# Antibody substitutions against a DUF3813 domain-containing protein

The target was a bacterial DUF3813 domain-containing protein.

Target sequence: MGNQLFQQARESVAYASSVAGGAVQGDKHEAIMKAKNALSSAFVNSTDAERAQLREFQQTIESI

Starting antibody Fv, numbered sequentially along each chain: VH: EVQLVESGGGLVQPGGSLRLSCAASGYTFSSYGLNWVRQAPGKGLEWVGMIIPANDITRYNQKFKDRFTISVDKSKNTLYLQMNSLRAEDTAVYYCARDIGPVLPDALDYWGQGTLVTVSS VL: DIQMTQSPSSLSASVGDRVTITCRASKTIYKDLAWYQQKPGKAPKLLIYSASKLQSGVPSRFSGSGSGTDFTLTISSLQPEDFATYYCQQYLSDPVTFGQGTKVEIK

All structures and binding effects described here were predicted by computation, with no experimental measurement.

## Light-chain Y30->I/Y91->D/L92->Y

The first candidate carried light-chain Y30->I/Y91->D/L92->Y, and the modelled interface deteriorated relative to the starting design. Originally, Y30 lay against target A49 and A52, Y91 against target R55, and L92 against target D48, R51 and A52. The candidate could not be placed reliably on the target, and no single substitution could be blamed.

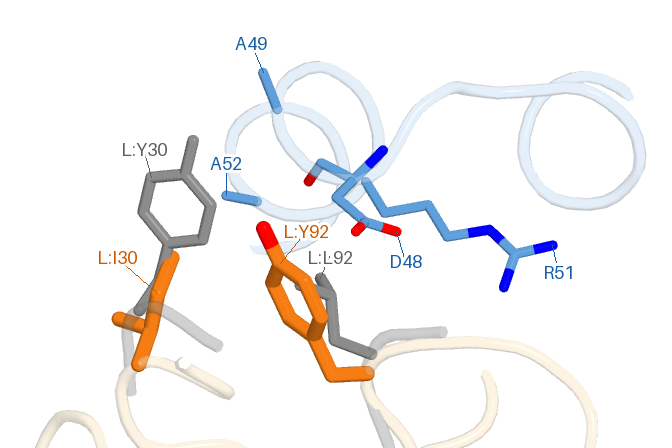
Light-chain L92->Y and Y30->I near target D48, A49, R51 and A52, with old side chains gray, new ones orange and target residues blue. In every panel, a dashed line is a polar contact in that particular model; some don't hold up in repeat predictions, and the text doesn't count them.

## Heavy-chain L104->K

Heavy-chain L104->K left the modelled interface about as good as before. In CDR-H3, leucine had nestled among target L39, F43, L54, R55 and Q58, whereas lysine only grazed F43 and R55. Heavy-chain V103 picked up packing against target L54 and R55, perhaps compensating. The starting design remained the running best.

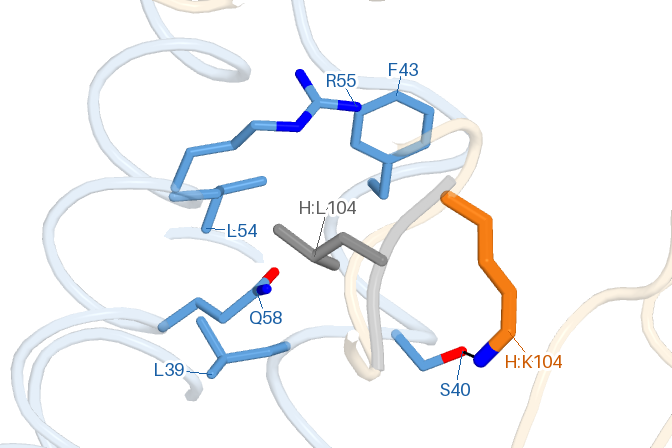
Heavy-chain L104->K among target L39, F43, L54, R55 and Q58.

## Light-chain D32->V

With light-chain D32->V, the modelled interface held roughly level. This CDR-L1 position gave up its salt bridge to target R55, but valine packed against both R55 and A52. New hydrogen bonds from light-chain S50 and K53 to target Q59 may also have offset the loss. The substitution was not retained.

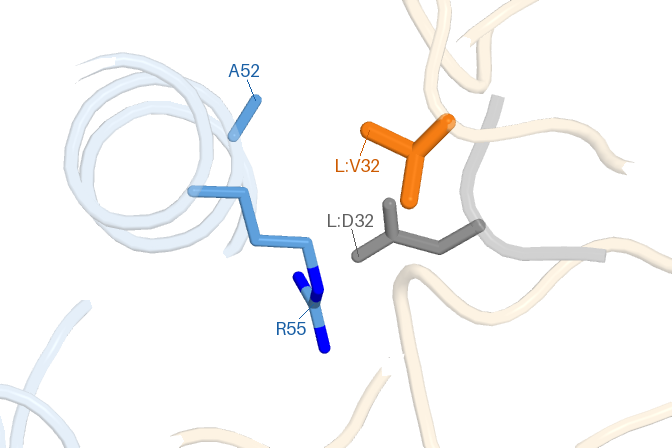
Light-chain D32->V beside target A52 and R55.

## Light-chain L92->P

The modelled interface deteriorated with light-chain L92->P. Besides its packing, this CDR-L3 leucine had made a backbone hydrogen bond to target R51. Proline restricts the backbone and might have distorted the loop, although the candidate's placement was too uncertain to show this.

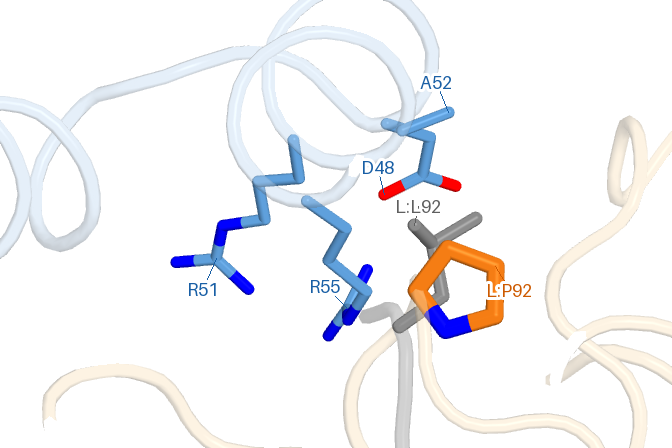
Light-chain L92->P near target D48, R51, A52 and R55.

## Heavy-chain I52->N

Heavy-chain I52->N improved the modelled interface. Isoleucine in CDR-H2 had merely brushed target S40, while asparagine formed a hydrogen bond with it. A polar amide presumably suited the serine better than a hydrocarbon did. This candidate became the running best.

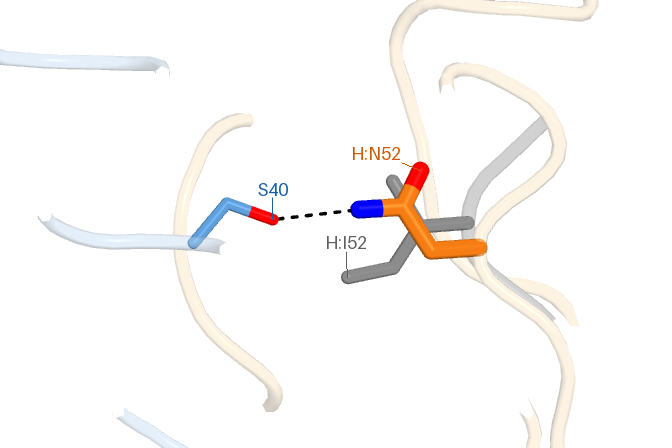
Heavy-chain I52->N beside target S40.

## Heavy-chain G101->K

On adding heavy-chain G101->K, the modelled interface improved greatly. Glycine had made no lasting target contact, but lysine reached from CDR-H3 to form a salt bridge with target E62, the likely source of the gain. Backbone hydrogen bonding to target Q58 also shifted from heavy-chain L104 to P102. The lysine was carried forward.

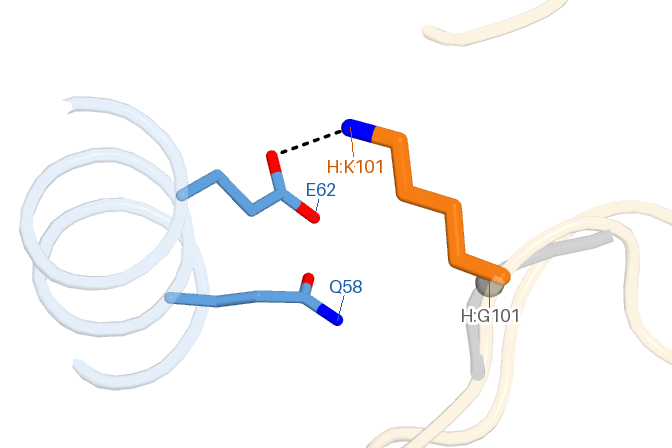
Heavy-chain G101->K with target Q58 and E62.

## Heavy-chain A54->S / light-chain I29->V

The next candidate paired heavy-chain A54->S with light-chain I29->V, and the modelled interface improved. Neither original residue had touched the target consistently. Afterwards, the CDR-H2 serine skimmed target S40 and the CDR-L1 valine still had no stable contact, which did little to explain the gain. Both entered the running best.

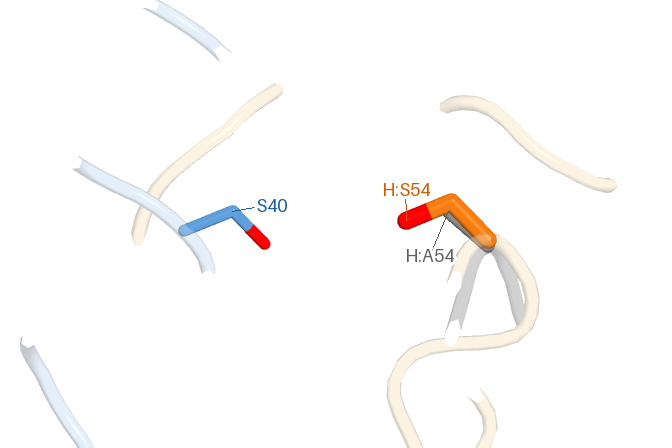
Heavy-chain A54->S near target S40.

## Light-chain D32->K

Light-chain D32->K made the modelled interface deteriorate sharply. Lysine still lay against target R55, but the salt bridge was gone, as was that between heavy-chain K101 and target E62. Since neutral valine had been tolerated here earlier, placing a positive charge beside arginine was probably more damaging than simply removing the acid.

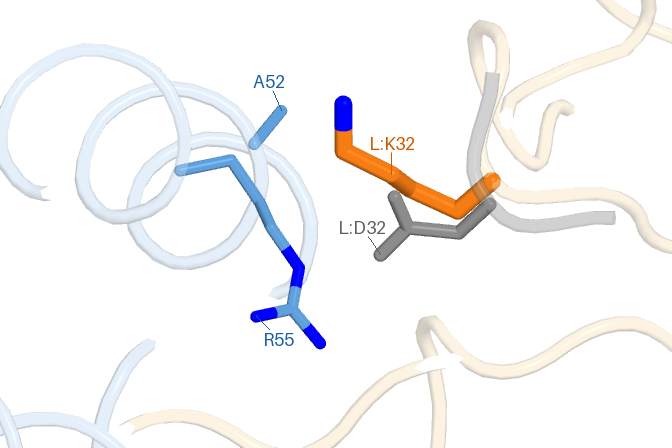
Light-chain D32->K beside target A52 and R55.

## Light-chain Y30->D

A large deterioration of the modelled interface followed light-chain Y30->D. The CDR-L1 tyrosine had covered target A49 and A52, whereas aspartate reached only A52. A short, charged side chain was probably a poor cover for these small nonpolar residues.

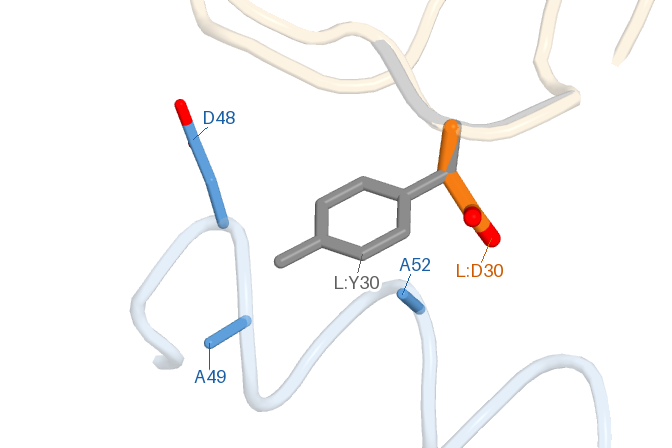
Light-chain Y30->D near target D48, A49 and A52.

## Heavy-chain I57->F

With heavy-chain I57->F, the modelled interface deteriorated. Isoleucine in CDR-H2 had rested on target V44, a loop residue, while phenylalanine lay against target S41 instead. The larger ring apparently traded a well-matched nonpolar partner for a less suitable polar one.

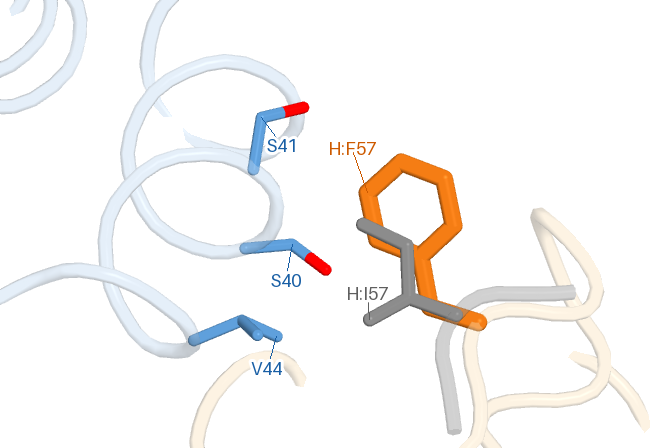
Heavy-chain I57->F near target S40, S41 and V44.

## Heavy-chain D106->E / light-chain D32->G/D94->E

Combining heavy-chain D106->E with light-chain D32->G/D94->E caused the modelled interface to deteriorate severely. D106 and D32 had formed salt bridges with target R55, and D94 with target R51. Glutamate preserves charge but alters reach, and glycine removes the side chain entirely. No dependable binding arrangement emerged, and the individual effects remained unresolved.

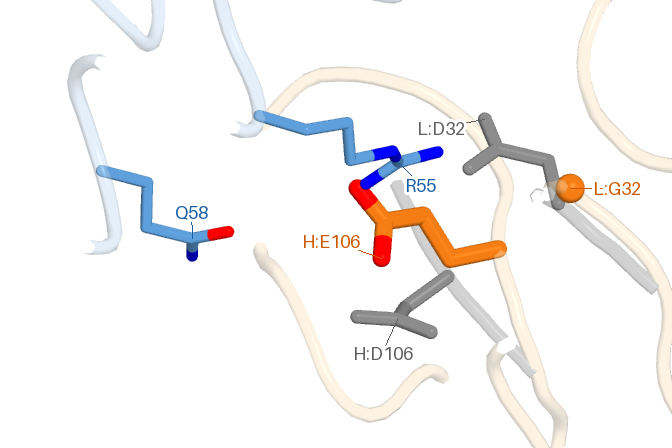
Heavy-chain D106->E and light-chain D32->G near target R55 and Q58, with the candidate laid onto the earlier design's pose.

## Heavy-chain N52->R/R59->Y/D99->E

Heavy-chain N52->R/R59->Y/D99->E improved the modelled interface. In CDR-H2, R59 had packed against target F43 and V44 but sat near the similarly charged target R51. Tyrosine kept the packing, removed that charge and hydrogen-bonded to the V44 backbone.

Heavy-chain position 52 lost its hydrogen bond to target S40, though the heavy-chain V103 backbone gained one, and position 99 remained without a persistent contact. The tyrosine offered a plausible explanation, but it was never tested alone. All three substitutions joined the running best.

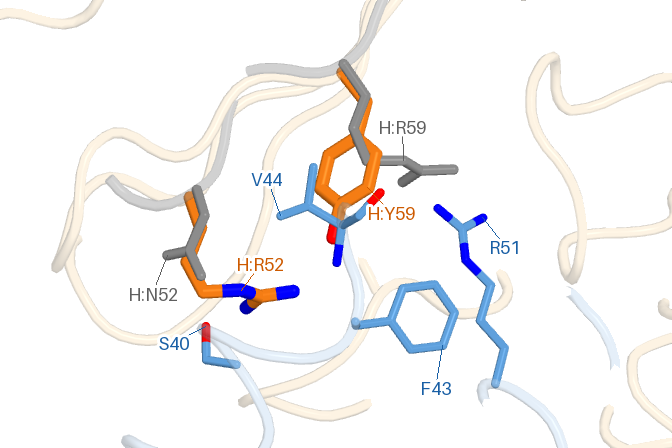
Heavy-chain R59->Y and N52->R with target S40, F43, V44 and R51.

## Light-chain L92->F

The modelled interface deteriorated markedly with light-chain L92->F. Phenylalanine kept leucine's contacts with target D48 and R51. Elsewhere, heavy-chain Y59 lost its packing on target F43 and its hydrogen bond to V44, and heavy-chain V103 lost its bond to target S40, although heavy-chain R52 gained one. The bulkier ring may have shifted how the antibody sat.

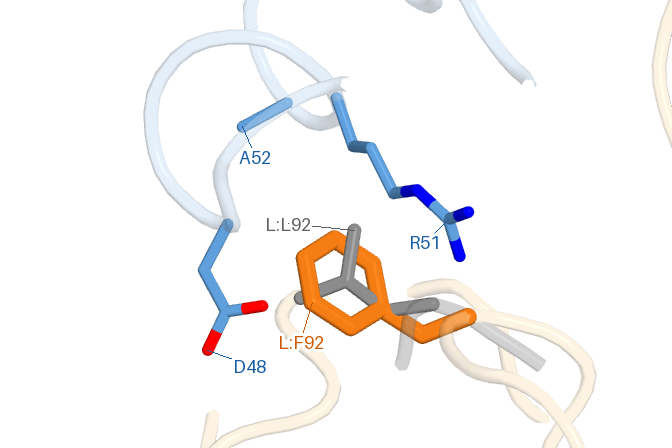
Light-chain L92->F beside target D48, R51 and A52.

## Heavy-chain V103->D / light-chain Y91->Q

When heavy-chain V103->D was combined with light-chain Y91->Q, the modelled interface deteriorated. Valine had packed against target K36, L39 and S40, but aspartate packed only against K36. Glutamine in CDR-L3 lost tyrosine's packing on target R55. Both positions kept their backbone hydrogen bonds, suggesting that reduced side-chain packing mattered, although either substitution could have been responsible.

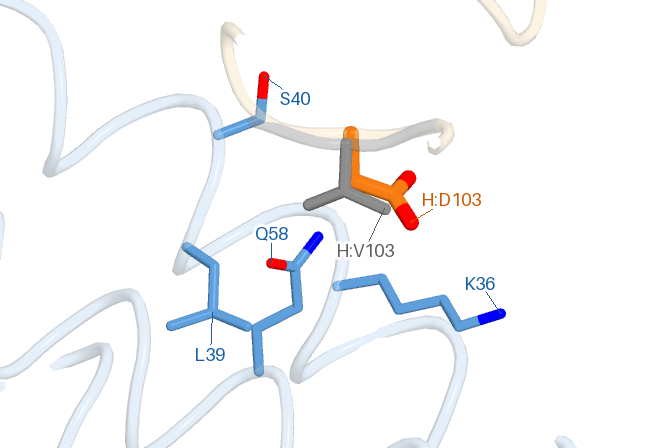
Heavy-chain V103->D near target K36, L39, S40 and Q58.

## Heavy-chain N55->Q/V103->F / light-chain D32->W

Heavy-chain N55->Q/V103->F together with light-chain D32->W produced a steep deterioration of the modelled interface. Glutamine touched target S40 without asparagine's hydrogen bond, phenylalanine packed against target Q58 in place of S40, and tryptophan lay on target A52 and R55 without a salt bridge. Heavy-chain Y59 and P102 also lost their hydrogen bonds to the target. Enlarging all three side chains may have disturbed the fit.

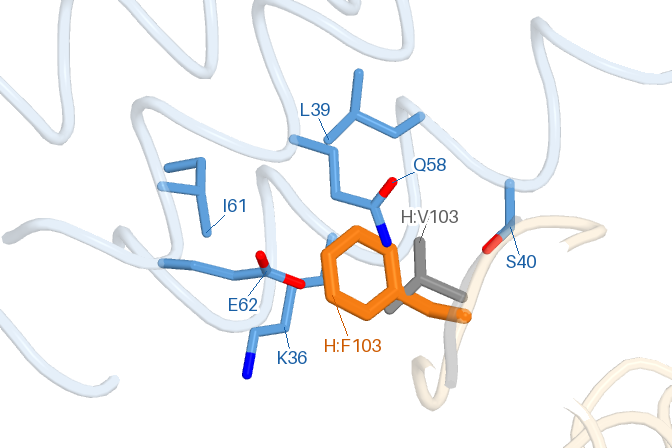
Heavy-chain V103->F near target K36, L39, S40, Q58, I61 and E62.

## Heavy-chain P105->I

Under heavy-chain P105->I, the modelled interface deteriorated. Isoleucine retained proline's packing on target F43 and its backbone hydrogen bond to target R55. However, heavy-chain Y59 and V103 lost their hydrogen bonds to target V44 and S40, respectively. Proline's rigidity may have held CDR-H3 in a shape that supported these interactions.

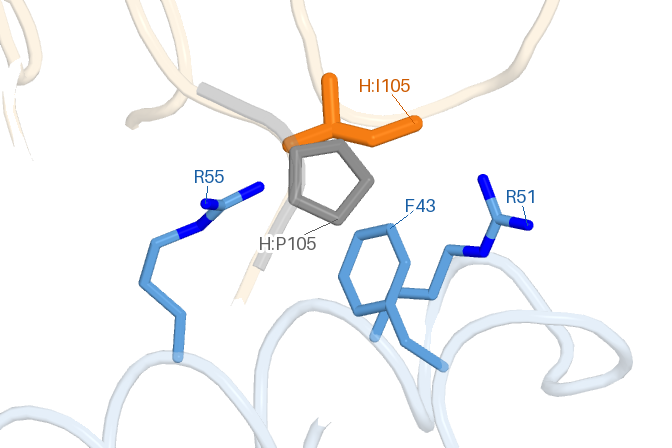
Heavy-chain P105->I near target F43, R51 and R55.

## What the predictions favored

The best design overall was the candidate that added heavy-chain N52->R/R59->Y/D99->E. Relative to the start, it carried heavy-chain I52->R/A54->S/R59->Y/D99->E/G101->K and light-chain I29->V. Its modelled interface was greatly improved and confidently predicted.

Final sequence: VH: EVQLVESGGGLVQPGGSLRLSCAASGYTFSSYGLNWVRQAPGKGLEWVGMIRPSNDITYYNQKFKDRFTISVDKSKNTLYLQMNSLRAEDTAVYYCAREIKPVLPDALDYWGQGTLVTVSS VL: DIQMTQSPSSLSASVGDRVTITCRASKTVYKDLAWYQQKPGKAPKLLIYSASKLQSGVPSRFSGSGSGTDFTLTISSLQPEDFATYYCQQYLSDPVTFGQGTKVEIK

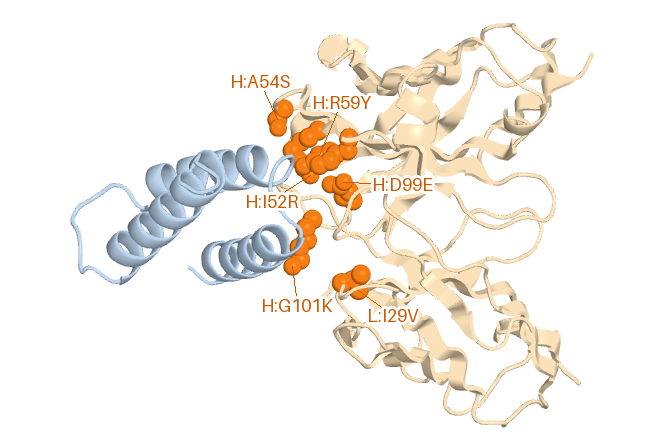
The final complex, with the target pale blue, the binder pale orange and side chains that differ from the start as orange spheres.

The predictions favored complementary charges along this largely helical surface: lysine at heavy-chain 101 for target E62, and aspartates at light-chain 32 and 94 for target R55 and R51. Light-chain 32 also tolerated valine.

Around target L39, F43 and V44, the favored design used compact nonpolar residues at heavy-chain I57, V103, L104 and P105, although position 104 tolerated lysine. Heavy-chain Y59 combined packing with hydrogen bonding, and target S40 suited polar partners such as heavy-chain N55. On the light chain, Y30 covered the target alanines, Y91 lay against target R55, and L92 fitted beside target D48 and R51.

The predictions argued against a positive charge at light-chain 32, aspartate at light-chain 30, phenylalanine at heavy-chain 57, phenylalanine or proline at light-chain 92, and exchanging heavy-chain P105 for isoleucine. Preserving a residue's own contacts was not enough when the substitution unsettled the rest of the modelled interface.